The target was the DRBM domain-containing protein from Zingiber officinale.

Target sequence: MAEEFMHKNKLQEYAQRSAIPLPIYNTVNEGSPHGPRFRSSVIVDGSRFTSNCTFSNKKAAEQYAAKYALEAIRSFIRNNSLSLIPNNSAIFKSILYEYAVKMNLKLPTYETCTGLGTIPMFISSVSFDNKTFKGEFGRSKKEAEQIGARAVIKFILGLL

Starting minibinder sequence: STRARRVLLEAAILVPKRGGGDPKLREAMSAAVDAIEENRVEDVEEALRKLEEVLEEARRLLRQ

Predicted complex (target, then binder):
Amino acid sequence: MAEEFMHKNKLQEYAQRSAIPLPIYNTVNEGSPHGPRFRSSVIVDGSRFTSNCTFSNKKAAEQYAAKYALEAIRSFIRNNSLSLIPNNSAIFKSILYEYAVKMNLKLPTYETCTGLGTIPMFISSVSFDNKTFKGEFGRSKKEAEQIGARAVIKFILGLL
Amino acid sequence: STRARRVLLEAAILVPKRGGGDPKLREAMSAAVDAIEENRVEDVEEALRKLEEVLEEARRLLRQ
């Protein structure tokens, strides 16, 4: 029940981590003034997610629209990536940088682009040691760069 | 975390010196990277401890 009322916060956090504008909600009464039925939609980085049901109050309608958007975004990311586990570790870029310094190699460079149109997903290509490595999709530029660095480290360790 | 960074860096430096794959070292490195990737906090500590042991053994063999 508490999680049911936290979807707007989670969608806001997703937008902040993804460096995209905060979600914008629009709610319409599809019922009558005496028997209101609210339907909410939410815009996330240019994509509109419209709820498939209505509610008797606006707050519930907005929470459901956020839940609906989150489910759609997670499904999309899952279909386009093998792993969607949040990466709270920011060590891989640091490891690769220090490795380059210790091995007297040119520092790695990162090039990050959006992999899909309306839903923001990021993929980073890392140039290092005269090779180019492509990571997996991330939810932000910073996350995509860490995933890219991780791919280089896995290659160095012989795990790819 | 500082420990994870140090241990993985040490592994990255050591691997080219051994050539080919040491199954025990490879398994320990894979477990450590997987635990970090999947944010399995309790498994990270155990995987790093095992990797440190395997790295120390590998360094001894290179010097003796």
């Amino acid at each position: 029940m508490a999680e049911e009322f936290m979807h707007k916060n989670k969608l806001q956090e997703y937008a902040q981590r993804s460096a995209i504008p905060l979600p914008i909600y629009n709610t319409v009464n599809e019922g009558s003034p005496h028997g209101p039925r609210f339907r909410s939609s939410v815009i996330v980085d240019g994509s509109r997610f419209t709820s498939n049901c209505t509610f008797s109050n606006k707050k519930a309608a907005e929470q459901y629209a956020a839940k609906y958007a989150l489910e759609a975004i997670r499904s999309f990311i899952r279909n386009n990536s093998l792993s969607l586990i949040p990466n709270n570790s920011a060590i891989f870029k640091s490891i690769l940088y220090e490795y380059a310094v210790k091995m007297n190699l040119k520092l790695p460079t990162y090039e990050t682009c959006t992999g899909l149109g309306t839903i923001p997903m990021f993929i980073s290509s890392v140039s290092f040691d005269n090779k180019t490595f492509k990571g997996e999709f991330g939810r932000s530029k910073k996350e995509a760069e860490q995933i890219g660095a991780r791919a280089v480290i896995k290659f160095i360790l012989g795990l790819l | 975390s500082t420990r994870a960074r140090r241990v993985l860096l040490e592994a990255a430096i050591l691997v080219p010196k051994r050539g080919g794959g040491d199954p025990k070292l490879r398994e320990a490195m894979s477990a450590a990277v997987d635990a970090i990737e999947e944010n399995r906090v309790e498994d990270v500590e155990e995987a790093l401890r095992k990797l440190e042991e395997v790295l120390e053994e590998a360094r001894r063999l290179l010097r003796q």

All structures and binding changes described here were computed, not measured.

## Round 1: L14→A and V15→L

The L14→A, V15→L variant showed far poorer predicted binding than the starting design, which remained the running best. On the binder's first helix, position 14 had no steady target contact as either residue, and position 15 kept touching target L157. The binder's pose shifted, but these contacts did not reveal why.

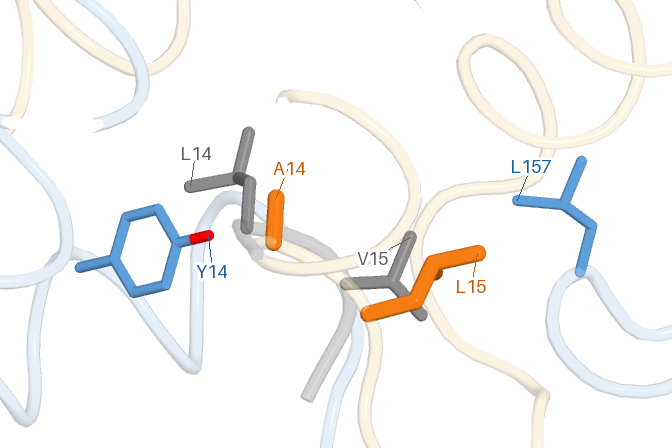
V15→L and L14→A near target Y14 and L157, with the old binder laid onto the new pose (old side chains gray, new ones orange, target residues blue). The close-ups each come from a single predicted structure, whose polar contacts are dashed; the text counts only contacts that most of the models share.

## Round 2: L8→V and P16→V

Predicted affinity with L8→V and P16→V fell far below the running best. In helix 1, the shorter V8 still met target I95. P16 had only grazed target Y99, whereas V16 rested against Y99 and M103, and binder R26 gained a hydrogen bond to the backbone of target G158. The added contacts did not translate into a better design.

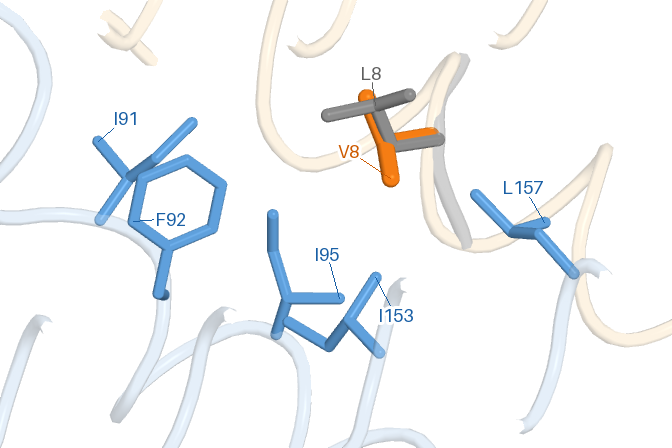
L8→V among target I91, F92, I95, I153 and L157.

## Round 3: R5→Y and I13→Q

Applied together, R5→Y and I13→Q were predicted to be highly detrimental to binding. In helix 1 of the running best, R5 lay against target I95 and formed a salt bridge with E98, while I13 met target Y99. The variant could not be placed reliably, so blaming the lost charge or the more polar glutamine would be an inference.

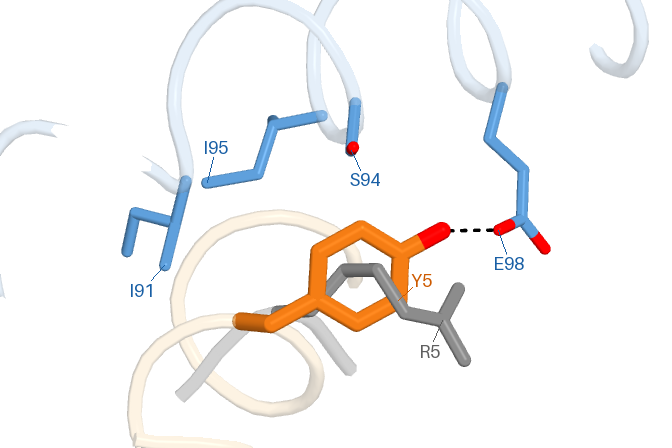
R5→Y beside target I91, S94, I95 and E98.

## Round 4: A35→F and N39→H

The variant carrying A35→F and N39→H showed much poorer modelled binding. Binder A35, in helix 2, had made no steady target contact, and loop residue N39 had only brushed target I85, P86 and N88. No dependable pose emerged. The larger rings may have been hard to accommodate, but the old contacts explained little.

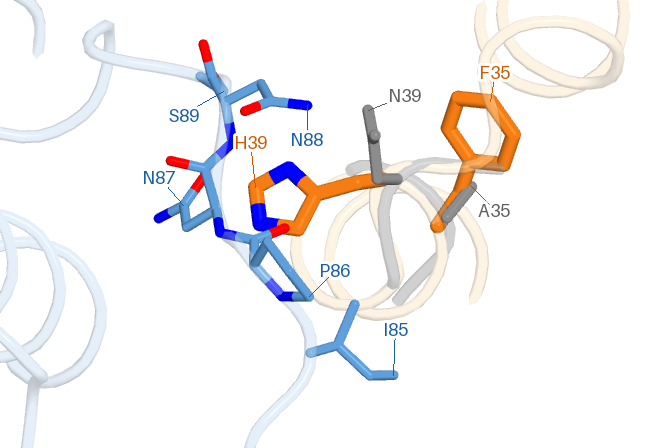
N39→H and A35→F near target I85 through S89, with the variant laid onto the earlier pose.

## Round 5: R26→N and I36→D

Computed affinity declined steeply with R26→N and I36→D, both in helix 2. Binder R26 had skimmed target G158 and L159, and I36 had leaned on target F92. The variant's placement was uncertain. A charged aspartate is costly to bury against an aromatic ring, a plausible cause, although R26→N could have contributed.

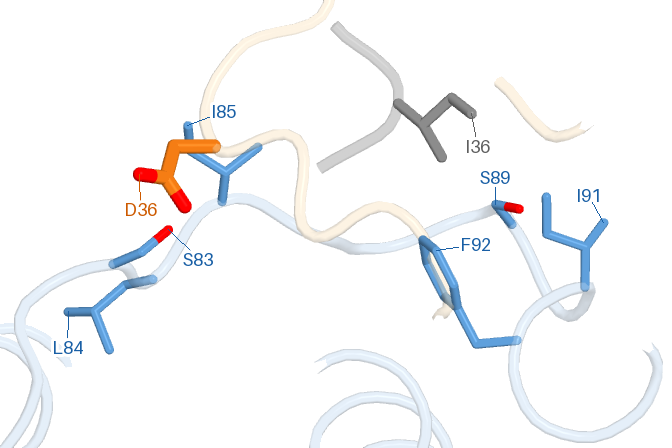
I36→D near target I85, I91 and F92, with the variant laid onto the earlier pose.

## Round 6: V15→M and E38→R

V15→M with E38→R was predicted to be roughly neutral for binding, and the pair was not carried forward. Binder M15 met target L157 as valine had, preserving a hydrophobic pairing. Position 38, in helix 2, had no steady target contact before or after, which may be why its charge reversal was tolerated.

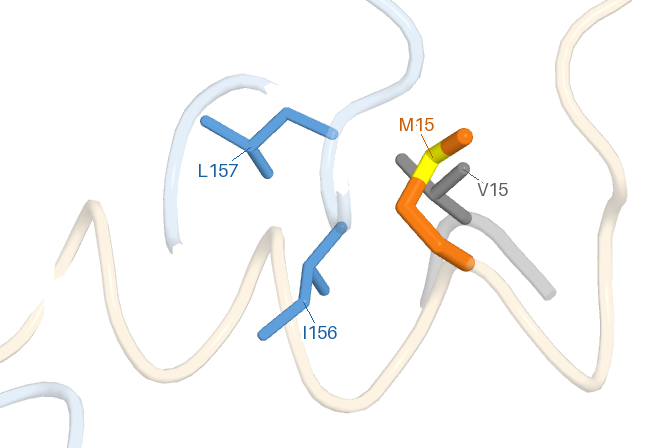
V15→M beside target I156 and L157.

## Round 7: L8→V and I13→W

The L8→V, I13→W variant showed poorer predicted binding. Binder V8 stayed against target I95, while position 13 traded target Y99 for K102. Both designs containing L8→V lost ground, suggesting that valine, shorter and less suited to a helix than leucine, fitted poorly here. It was never tested alone, however.

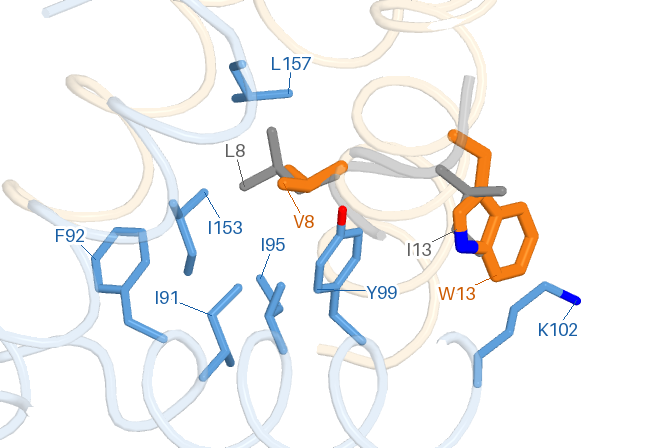
L8→V and I13→W with target residues including I95, Y99 and K102.

## Round 8: L9→W and R26→Q

With L9→W and R26→Q, expected affinity dropped far below the running best. Binder L9, in helix 1, had nestled among target E98, Y99 and K102, whereas R26 had hardly reached the target. The variant had no trustworthy pose. Tryptophan may have been too bulky for the space that leucine filled.

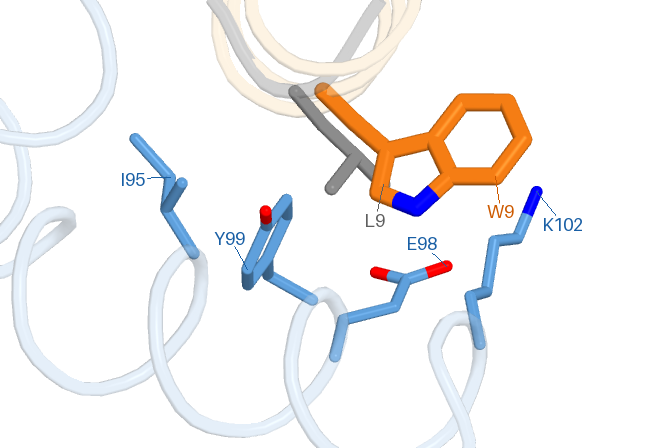
L9→W among target I95, E98, Y99 and K102, with the variant laid onto the earlier pose.

## Round 9: A12→L and E37→Y

In this binder, A12→L and E37→Y were predicted to harm binding severely. In helix 1, A12 had touched only target Y99, while L12 also reached I153, I156 and L157. In helix 2, replacing E37 removed salt bridges to target R150 and K154. Y37 instead hydrogen-bonded to target N79 and lay against L82, I147 and R150.

Binder V33 also gained contact with target R150, and binder D34 formed a salt bridge with target K154. The contacts alone did not explain the decline, though either larger side chain may have fitted awkwardly.

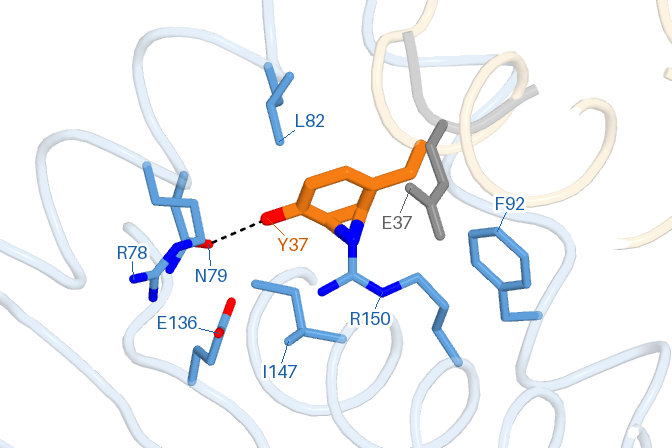
E37→Y with target residues including N79, L82, I147 and R150.

## Round 10: R26→Q and N39→Q

The variant with R26→Q and N39→Q showed much weaker computed binding. Both binder positions had previously made only glancing contact. Q26 now hydrogen-bonded to the backbone of target G158, and Q39 settled against target I85, neither an obvious liability. Every replacement of R26 accompanied a large decline, though always alongside another substitution.

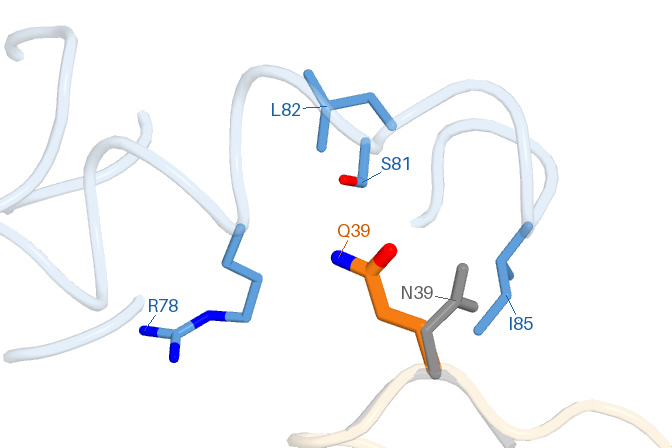
N39→Q near target R78, S81, L82 and I85, with the old binder laid onto the new pose.

## Round 11: R5→E and S30→M

Predicted affinity fell sharply with R5→E and S30→M. Binder E5 touched target I91 and I95 but lacked arginine's salt bridge to E98. In helix 2, M30 made firmer contact with target L159 than serine had, and binder R26 gained a hydrogen bond to the backbone of target G158. Repulsion between E5 and target E98 may have outweighed those additions.

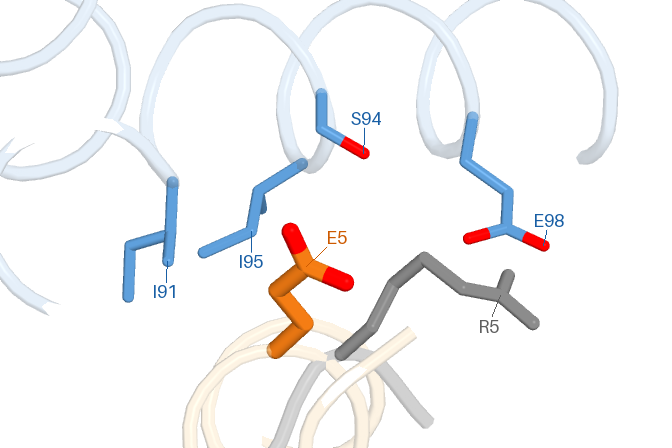
R5→E beside target I91, S94, I95 and E98.

## Round 12: L9→K and P16→E

Together, L9→K and P16→E were predicted to be very damaging to binding, and no reliable pose was found. Both put charges on helix 1 where nonpolar residues had faced target Y99. Binder L9 had also touched target E98 and K102. Lysine there might pair with the former, but could repel the latter and would be costly to bury.

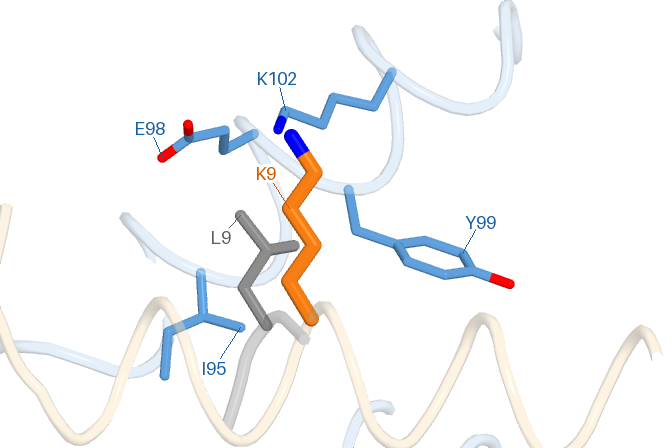
L9→K among target I95, E98, Y99 and K102, with the variant laid onto the earlier pose.

## Round 13: I13→S and E37→K

The I13→S, E37→K variant showed far poorer modelled binding and could not be positioned with confidence. Judging from the running best, serine would offer target Y99 less hydrophobic surface than isoleucine had. Lysine would put a positive charge beside target R150 and K154, glutamate's former salt-bridge partners. Either could account for the loss.

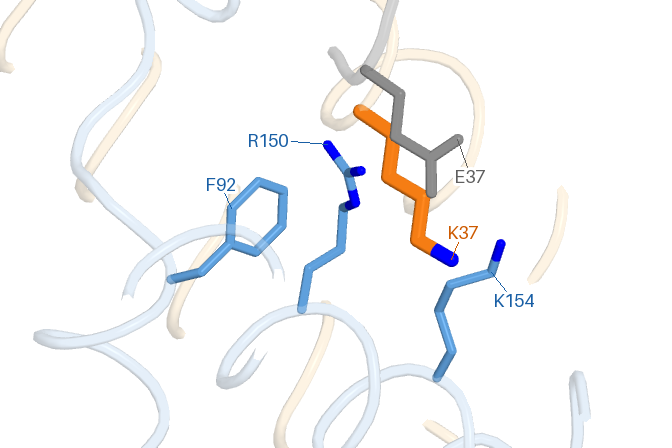
E37→K near target F92, R150 and K154, with the variant laid onto the earlier pose.

## Round 14: P16→L and S30→A

Expected affinity with P16→L and S30→A was far below the running best. Binder position 16 exchanged a faint touch on target Y99 for contact with M103, while position 30 still only skimmed target L159. These contacts left the decline unexplained. Valine, glutamate and leucine at position 16 all appeared in much poorer designs, so proline may have maintained a useful backbone shape.

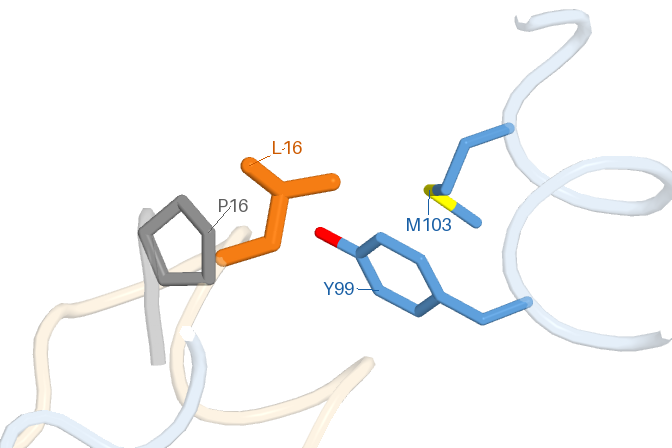
P16→L beside target Y99 and M103.

## Round 15: R5→H and I13→M

R5→H and I13→M were predicted to be about neutral for binding, so the starting design remained the running best. Binder H5 lacked the salt bridge to target E98, but lay against S94, I95 and E98 and hydrogen-bonded to S94. Binder M13 kept target Y99 and added K102. The new interactions may have offset the lost charge pairing.

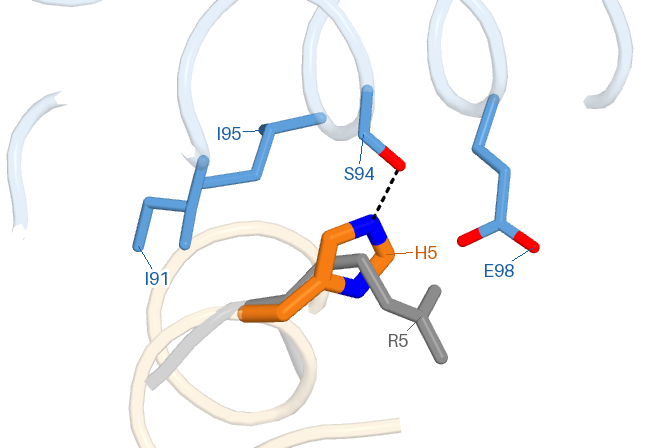
R5→H beside target I91, S94, I95 and E98.

## Round 16: M29→S and V41→P

The M29→S, V41→P variant showed better predicted binding and became the running best. In helix 2, M29 had touched target L157 and L159, while the smaller serine kept only L157. Binder position 41, in helix 3, had no steady target contact as either residue. Serine may have relieved crowding, or proline may have altered the binder's shape; the contacts did not settle the matter.

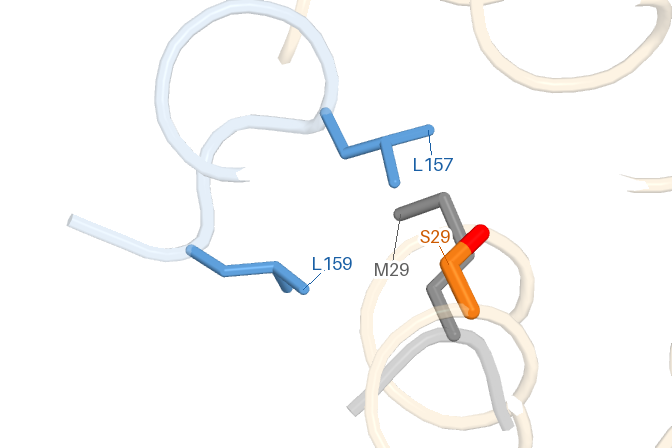
M29→S beside target L157 and L159.

## Round 17: A12→M and E37→A

Computed affinity with A12→M and E37→A improved on the running best, and both were kept. Where binder A12 had met only target Y99, M12 reached I95, Y99, I153, I156 and L157. Binder A37 gave up the salt bridges to target R150 and K154, but sat against F92 and R150 and made a backbone-to-backbone hydrogen bond with target N88.

Elsewhere on the binder, R5 gained a hydrogen bond to target S94, L8 reached target I153 and R26 settled onto target L159, while L9 lost a contact with target I95. Leucine at position 12 had reached much the same patch in round 9, so reach alone was not enough. Flexible methionine may have fitted better, or alanine may have allowed a closer approach than tyrosine.

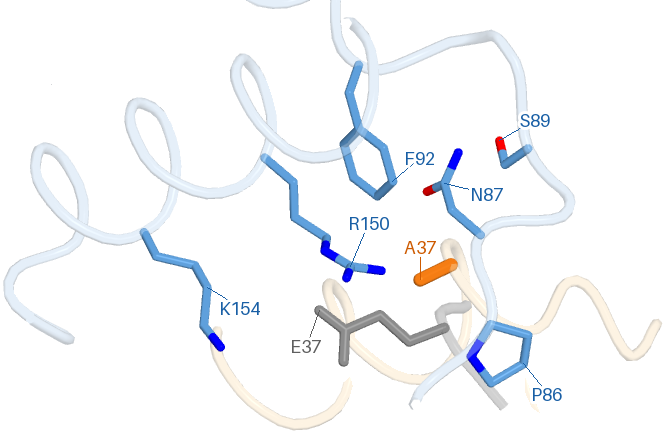
E37→A with target residues including F92, R150 and K154.

## The resulting design

The best design overall came from round 17 and carried A12→M, M29→S, E37→A and V41→P. It was predicted to bind far better than the start, with a confidently modelled interface.

Final sequence: STRARRVLLEAMILVPKRGGGDPKLREASSAAVDAIAENRPEDVEEALRKLEEVLEEARRLLRQ

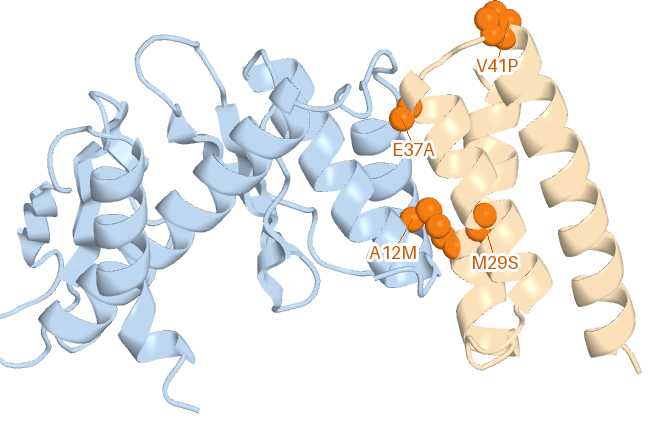
The whole final complex, with the target pale blue, the binder pale orange and the side chains that differ from the start as orange spheres.

The predictions favored a hydrophobic face on binder helix 1, with L8, L9, M12, I13 and V15 covering the target surface around I95, Y99 and L157. Methionine appeared tolerable at positions 13 and 15. Position 5 suited a polar partner for target S94 and E98, either arginine or, alongside M13, histidine.

On helix 2, they favored hydrophobic V33 and I36 against target F92, small residues at 29 and 37, and R26 and S30 beside target L159. Binder residues 37 to 39 hydrogen-bonded with target N88, and the original salt bridges from position 37 were dispensable in this design. The favored sequence also had prolines at 16 and 41.

Because substitutions came in pairs, each warning is an inference. The predictions argued against acidic residues at binder positions 5 and 36, lysine at 9 or 37, large aromatics at 5, 9, 13 or 37, serine or glutamine at 13, valine at 8, and replacing P16 or R26.